Target, a DUF6759 domain-containing protein from Chryseobacterium: MNPAAQTEREYQALIKTYKPETTDVLNSLLNDSSNSPNVSVSVENKSNCNMVLTISGNNYFKKIPIAANKTGSAMVPKNQNYNLSGMLCNSVYQKTKYIAGSFSIKLSN

Starting binder, a nanobody: QVQLVESGGGLVQVGGSLRLSCVVSGSISSIYQIGWYRQAPGKRREMVADIYIYGTTKYAGSVKGRFTISRDNAKKTSYLQMNNVKPEDTGVYYCRLRDLGEYWGQGTQVTVSS

Here is the predicted structure of the unmutated complex.
């Protein structure tokens, strides 16, 4: 099975139980405080394929299903490194990033 | 239910080579990260090597250049090739799988002798 087809199967499985953190992210952005232990991560999927974003860090692991042309968001503990990865149609996205503040990216391919 | 079974441990002479295998069984949709940890008597369990779903690898500094991790997604298997082994490589080697869940094997003993 090719990686894009595997990603679509994983996406369909995850959306059955996934609980969006949209309210928590919006509250964080509207009431932002420098003393908060968590910050928001937002990723726009600017592709025509569904994707699964994996965020992995010290004592943190989450998979976020992100529909084609939509944005996924989560709250993550700040001040540590994260591995961010996912399949964007047929392209691999993988990056290590130290997250100290709210973080937003747009992914296209 | 997911199970990890290590194999390939045993006695190896200093400077020799050994290959460990970890076979994953059970219902799991993906293997985001699979790797190897080791524990010598009286010491903390330490990371040896990791390999991520898209091929990125990480190694402990003490094994870099001597050990090579790989994975075969079709066989749901990870391999640790141990070359030029040293006495400090002695310990129980555990396979670790991380995806939504975290799973550990029972361990396989590696003993490096002169």
């Amino acid at each position: 099975m090719n990686p894009a087809a595997q990603t679509e199967r994983e996406y369909q499985a995850l959306i059955k139980t996934y609980k969006p953190e949209t309210t928590d992210v919006l509250n964080s952005l509207l009431n932002d405080s420098s003393n908060s232990p968590n910050v928001s991560v937002s990723v726009e999927n600017k592709s025509n394929c569904n994707m699964v974003l994996t965020i992995s860090g010290n004592n943190y692991f989450k998979k976020i299903p992100i529909a084609a042309n939509k944005t996924g968001s989560a709250m993550v503990p700040k001040n540590q490194n994260y591995n961010l990865s996912g399949m964007l149609c047929n392209s691999v996205y993988q990056k290590t990033k130290y997250i100290a503040g709210s973080f937003s990216i747009k992914l296209s391919n | 239910q997911v199970q990890l079974v290590e194999s390939g441990g045993g006695l190896v002479q200093v400077g020799g080579s050994l290959r460990l295998s970890c076979v994953v069984s059970g219902s799991i949709s993906s293997i985001y990260q699979i790797g190897w940890y080791r524990q010598a008597p009286g010491k903390r369990r330490e990371m040896v090597a990791d390999i991520y779903i898209y091929g990125t690898t990480k190694y402990a500094g003490s094994v870099k250049g001597r050990f090579t991790i790989s994975r075969d997604n079709a066989k749901k298997t990870s391999y640790l090739q141990m070359n030029n082994v040293k006495p400090e490589d002695t310990g129980v080697y555990y396979c670790r799988l991380r995806d939504l869940g975290e799973y550990w094997g029972q361990g396989t003993q590696v003993t490096v002798s002169s």

The site spanned a target helix carrying E10, strands carrying T54, S56, F61 and K63, and a neighbouring strand patch of N83, S85, G86, M87, V92 and Q94. The nanobody approached it with all three binding loops, CDR1, CDR2 and CDR3. Residues are numbered sequentially along each chain, not by an antibody scheme. All structures and binding effects here came from computation rather than experiment. Each step altered the working design, meaning the best one so far.

## Step 1: Y32E and L100E

The binder's Y32, in CDR1, lay against the target's T54, S56 and F61, while L100, in CDR3, lay against F61 and K63. With both changed to glutamate, predicted affinity was far lower, and the pair was dropped. No reliable pose emerged. Charges probably made poor neighbours for the F61 ring, though neither change was tested alone.

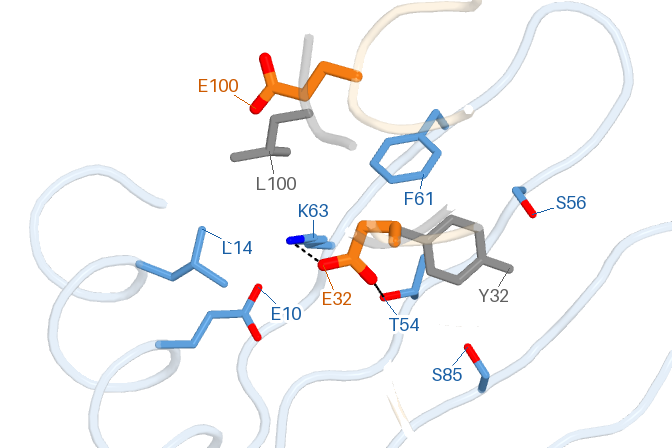
Y32E and L100E near the target's T54, S56, F61 and K63, with old side chains in gray, new ones in orange and target residues in blue. Throughout, dashed lines are the polar contacts of just the one model drawn; the discussion ignores those that don't recur across predictions.

## Step 2: Y52R

In CDR2, Y52 only grazed the target's N83 and Q94. Arginine gave higher predicted affinity and entered the working design. R52 rested against N83 and hydrogen-bonded to it, and the binder's Y54 gained contact with Q94. The long, flexible side chain seemingly reached a polar partner that tyrosine had missed in this pose.

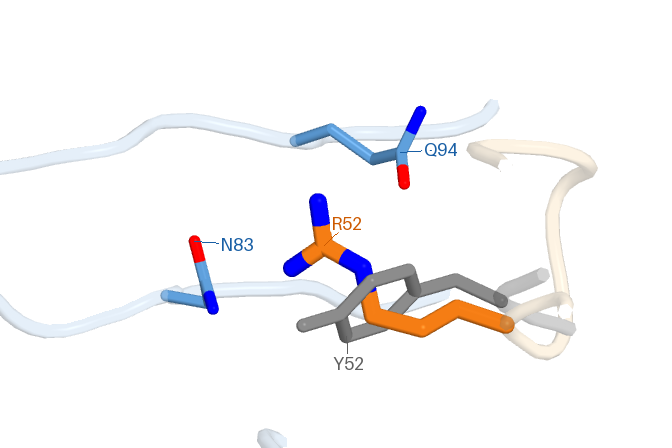
Y52R with the target's N83 and Q94.

## Step 3: Y54T

The CDR2 residue Y54 covered the target's S85, G86, M87, V92 and Q94 and hydrogen-bonded to the M87 backbone. Predicted affinity fell sharply with threonine, so tyrosine stayed. The variant could not be placed with confidence, probably because threonine was too small to cover this shallow, partly nonpolar patch.

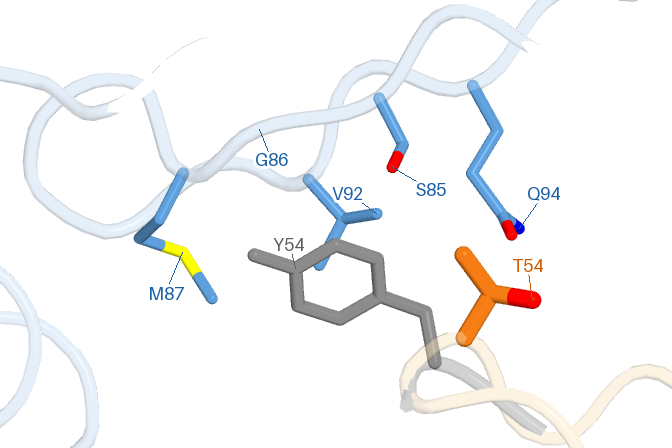
Y54T laid onto the earlier pose, by the target's S85, G86, M87, V92 and Q94.

## Step 4: R52D and L100I

The binder's R52 hydrogen-bonded to the target's N83, and L100 sat against F61 and K63. Changing them to aspartate and isoleucine left predicted affinity much lower, and neither was kept. The pose became uncertain. Aspartate's short reach or isoleucine's branching close to the backbone could have been responsible.

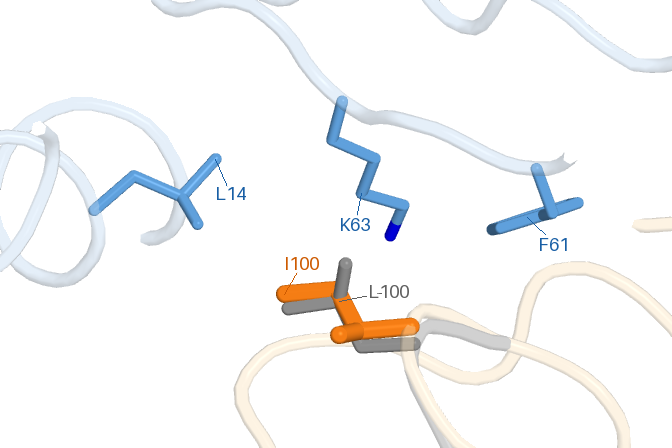
L100I with the target's L14, F61 and K63.

## Step 5: I31R

I31, in CDR1, had no lasting contact with the target. Predicted affinity rose with arginine, which was carried forward.

The pose shifted. R31 lay along the target's Q6, T7 and E10, formed a salt bridge with E10, and hydrogen-bonded to Q6, T7 and the P3 backbone, while its own backbone bonded to K63. The binder's S30 traded hydrogen bonds with E10 and K63 for one with Q6, S29 bonded to K63, Q33 bonded to S56, and Y32 left T54. A long, positive side chain with several hydrogen-bond donors likely suited this polar, acidic helix face.

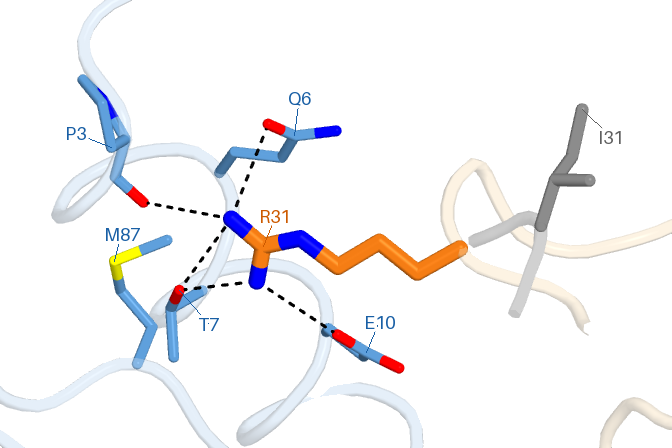
I31R with the target's P3, Q6, T7 and E10.

## Step 6: S30Q and R31N

The binder's S30 hydrogen-bonded to the target's Q6, and R31 engaged the helix from P3 to E10. Glutamine and asparagine in their places brought far lower predicted affinity and were discarded. No dependable pose remained. Asparagine lacks arginine's reach and charge, but added bulk at position 30 may also have mattered.

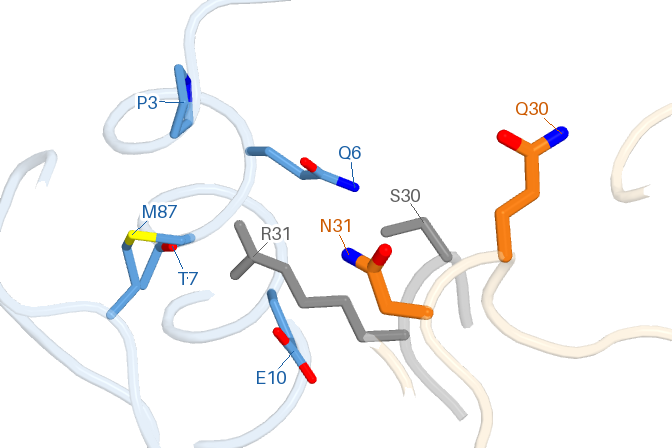
S30Q and R31N laid onto the earlier pose, by the target's P3, Q6, T7 and E10.

## Step 7: I53H and R96A

I53, in CDR2, rested on the target's T54 and F61, and R96, in CDR3, brushed N58. Predicted affinity dropped steeply with histidine and alanine, so both originals stayed. The binding arrangement was unresolved. A polar ring may have fitted poorly beside F61, or R96 may have supported its own loop.

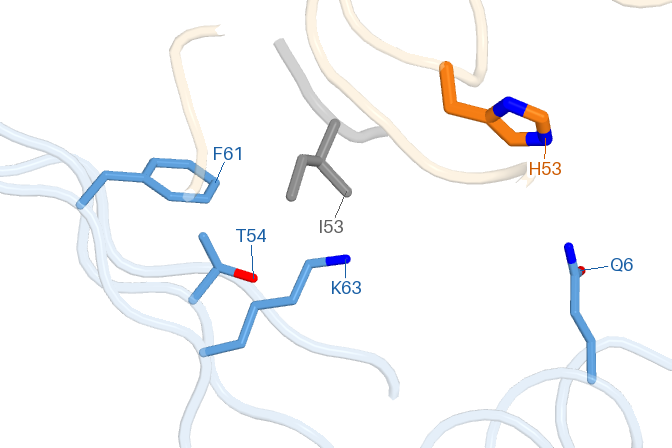
I53H laid onto the earlier pose, by the target's T54 and F61.

## Step 8: R98S

The CDR3 residue R98 lay against the target's F61 and hydrogen-bonded to the backbone of G57 and N58. For serine, predicted affinity was much lower, and the change was set aside. The variant found no settled pose. Serine was presumably too short to span both ring and backbone.

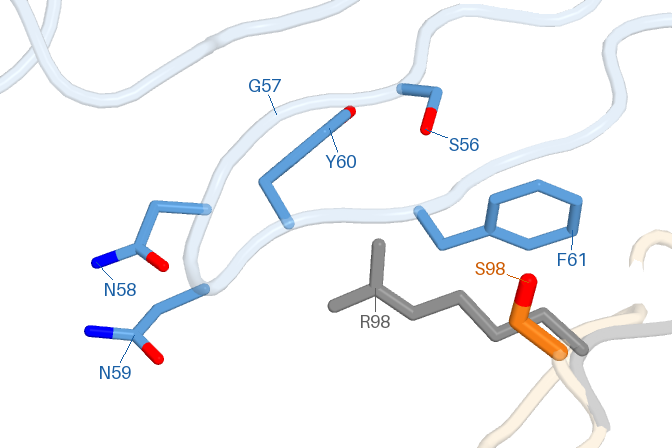
R98S laid onto the earlier pose, by the target's G57, N58 and F61.

## Step 9: D99I

D99, also in CDR3, formed a salt bridge with the target's K63. Isoleucine lowered predicted affinity greatly and was not retained. With no trustworthy pose to inspect, a plausible reason was that a nonpolar side chain offered nothing to the lysine's charge.

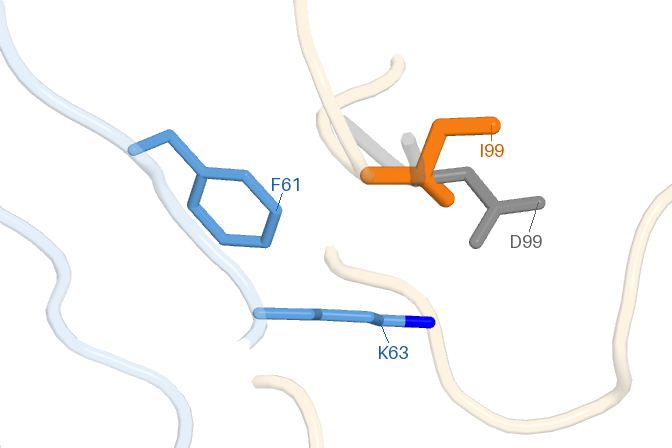
D99I laid onto the earlier pose, by the target's F61 and K63.

## Step 10: D99E

The binder's D99, paired with the target's K63, was next lengthened to glutamate. Predicted affinity was higher, and E99 joined the working design.

A hydrogen bond from E99's backbone to K63 replaced the salt bridge. The binder's R96 took over from R98 in bonding to the N58 backbone, S29 lost its bond to K63, and R31 no longer leaned on T7. The negative charge was preserved, but these contacts did not clearly explain the gain.

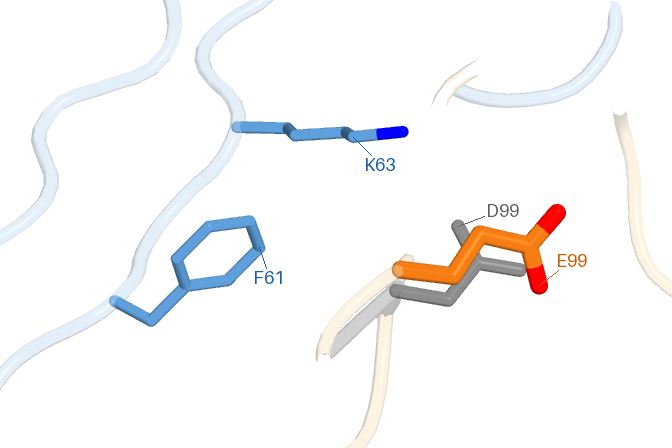
D99E with the target's F61 and K63.

## Step 11: T56G

T56, in CDR2, hydrogen-bonded to the target's Q94. Glycine left predicted affinity about the same, and the working design kept threonine. G56 made no consistent contact, but the backbone of the binder's G55 bonded to Q94, perhaps compensating. Elsewhere, R31 leaned on T7 instead of E10, I53 replaced Q33 against F61, and R96 lost its bond to N58.

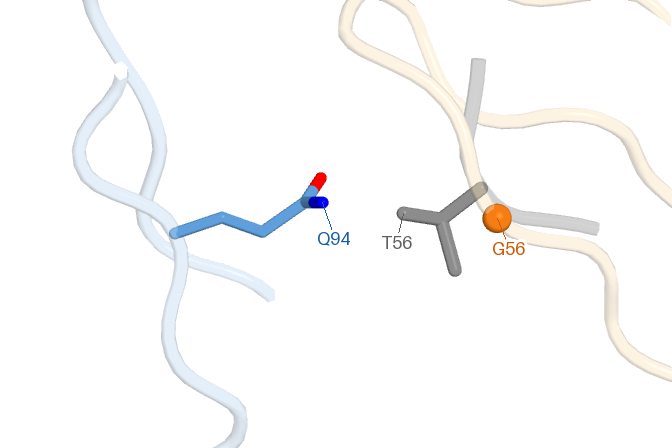
T56G with the target's Q94.

## Step 12: R98S and E99Y

The binder's R98 now touched the target's F61 and hydrogen-bonded to S56 and the G57 backbone, while E99's backbone bonded to K63. Serine and tyrosine together gave far lower predicted affinity and went no further. The pose was indeterminate. Since R98S alone had done similar damage earlier, little could be inferred about Y99.

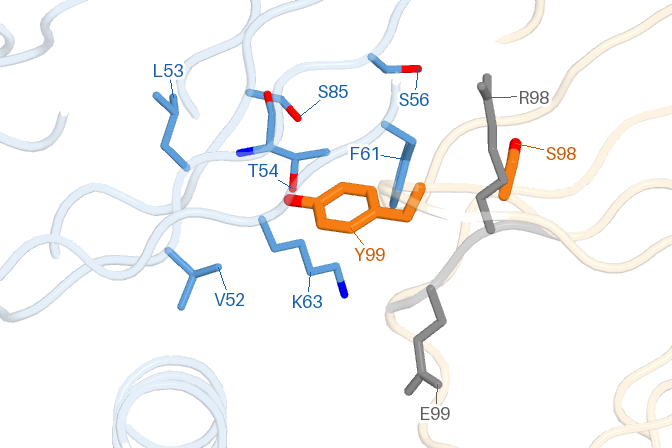
R98S and E99Y laid onto the earlier pose, by the target's S56, F61 and K63.

## Step 13: Y54I

The binder's Y54 still covered the target's S85, G86, M87 and V92. With isoleucine, predicted affinity was much lower, so Y54 remained. No convincing pose was found. Together with the threonine result, this suggested that the patch needed a broad, flat ring and that nonpolar character was not enough.

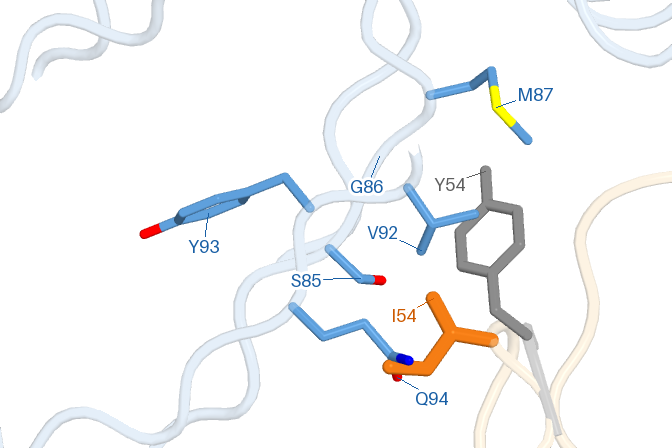
Y54I laid onto the earlier pose, by the target's S85, G86, M87 and V92.

## Step 14: R98K

Lysine replaced the binder's R98, which contacted the target's S56, G57 and F61. Predicted affinity fell a long way, and arginine was kept. The placement was unreliable even with the charge preserved. Arginine's flat guanidinium group can lie against a ring while donating several hydrogen bonds, which lysine probably could not reproduce.

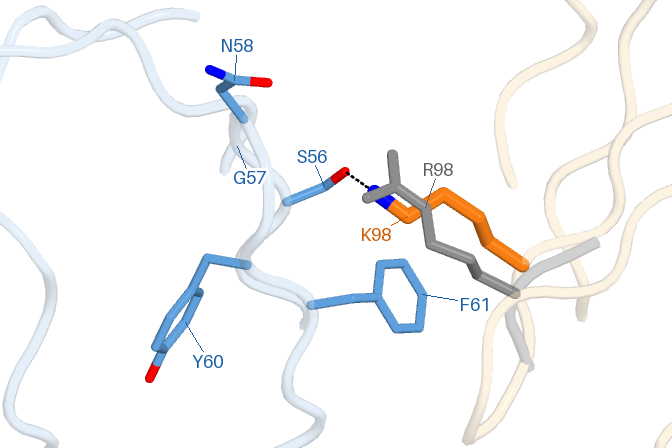
R98K with the target's S56, G57 and F61.

## Step 15: Y54E and R98L

These changes removed the binder's Y54 from the patch around the target's M87, and R98 from S56, G57 and F61. The result was far lower predicted affinity, and both were abandoned. No clear pose survived. Glutamate offered no ring and leucine no side-chain hydrogen bonds, so either could have been the cause.

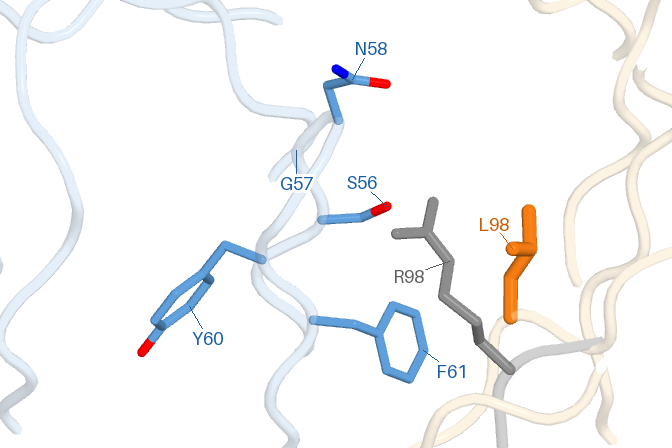
R98L laid onto the earlier pose, by the target's S56, G57 and F61.

## Step 16: S30W

The binder's S30 hydrogen-bonded to Q6 on the target helix. Tryptophan made predicted affinity much lower, and serine stayed. The model gave no firm pose. The large ring may have crowded the helix, which would also fit the earlier variant containing Q30.

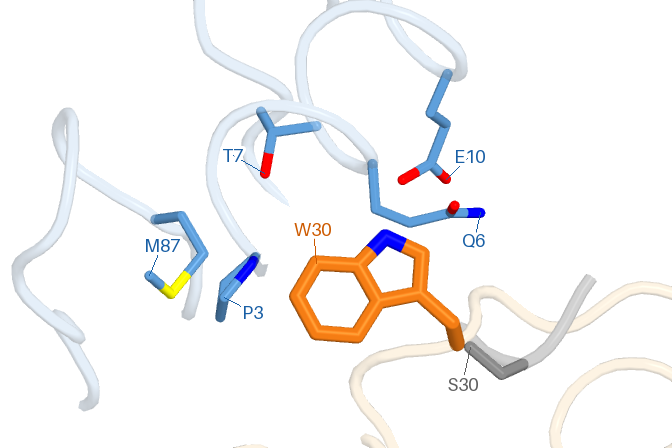
S30W with the target's P3, Q6, T7 and E10.

## Step 17: R98T

Threonine took the place of the binder's R98 beside the target's S56, G57 and F61. Predicted affinity was far lower, leaving the working design unchanged. The pose was doubtful. Like serine, threonine could hydrogen-bond but likely lacked the reach and flat surface of arginine.

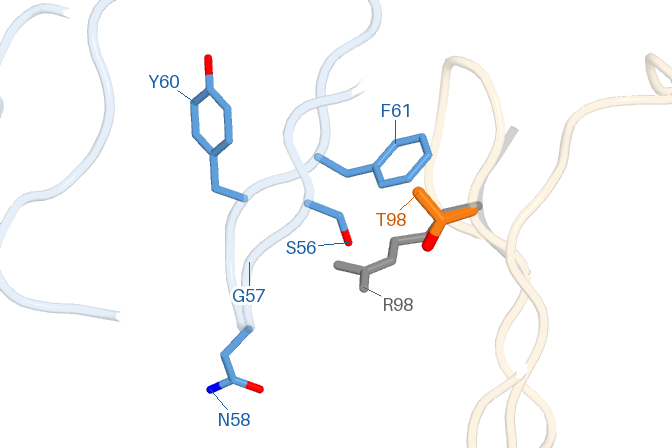
R98T laid onto the earlier pose, by the target's S56, G57 and F61.

## Step 18: R52Y and T56G

The binder's R52 by now touched the target's N83 without a hydrogen bond, and T56 bonded to Q94. Restoring tyrosine and introducing glycine yielded higher predicted affinity, and both changes were adopted.

Y52 lay against the target's S56 and N83, while G56 just skimmed Q94. The binder's E99 formed a salt bridge with K63, and R98 gave up its bond to S56 and reclaimed the N58 backbone from R96. Because T56G alone had been neutral, the gain pointed to tyrosine, alone or in partnership with glycine. The ring may have fitted better since the pose shifted, so a side chain's value could depend on its surroundings.

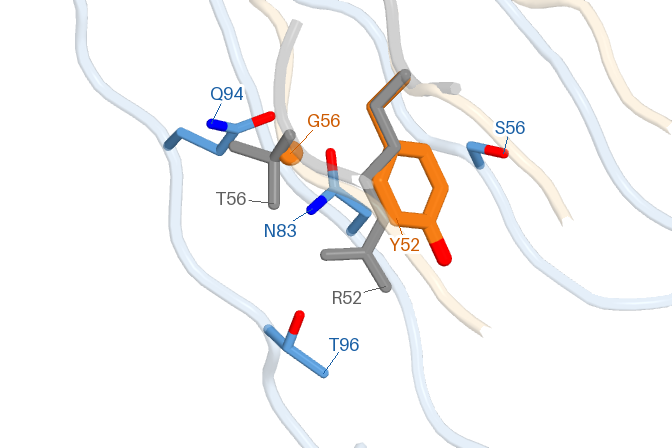
R52Y and T56G with the target's S56, N83 and Q94.

## Step 19: E99T

The binder's E99 held a salt bridge with the target's K63. Predicted affinity was much lower with threonine, so glutamate was retained. The variant had no credible pose. As with isoleucine, losing the negative charge was a likely cause, although both replacements also branch close to the backbone.

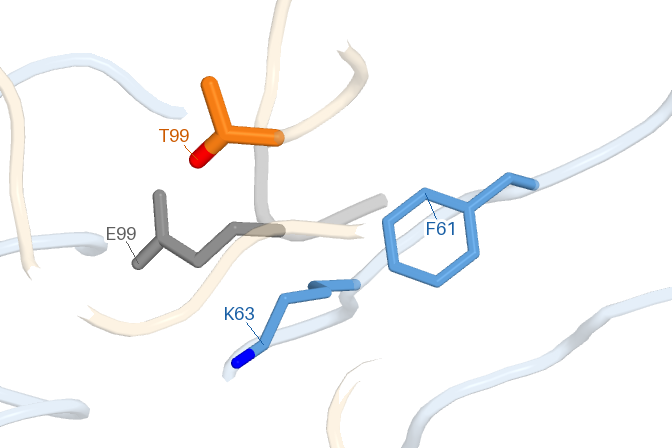
E99T laid onto the earlier pose, by the target's F61 and K63.

## The final design and what the target wanted

The best design overall came from step 18: QVQLVESGGGLVQVGGSLRLSCVVSGSISSRYQIGWYRQAPGKRREMVADIYIYGGTKYAGSVKGRFTISRDNAKKTSYLQMNNVKPEDTGVYYCRLRELGEYWGQGTQVTVSS

It differed from the start by I31R, T56G and D99E, and had far higher predicted affinity and a confidently modelled interface.

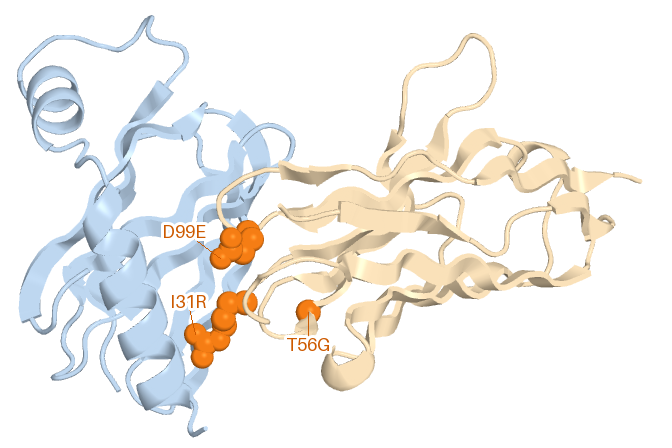
The whole final complex, with the target in pale blue, the binder in pale orange and the side chains that differ from the start as orange spheres.

In CDR1, the predictions favored arginine at 31, reaching the target's P3, Q6, T7 and E10, beside a small serine at 30. In CDR2, they favored tyrosine at 54 over the patch of S85, G86, M87 and V92. The preference at 52 depended on context, ending with tyrosine alongside glycine at 56. In CDR3, they favored arginine at 98, spanning F61 and the backbone of G57 and N58, and an acidic residue at 99, preferably glutamate, near K63. The binder's Q33, I53 and L100 completed the interface, though none was tested alone.

The predictions argued against bulk at 30, small or aliphatic replacements for the ring at 54, uncharged residues at 99, and every substitute tried for R98, even lysine.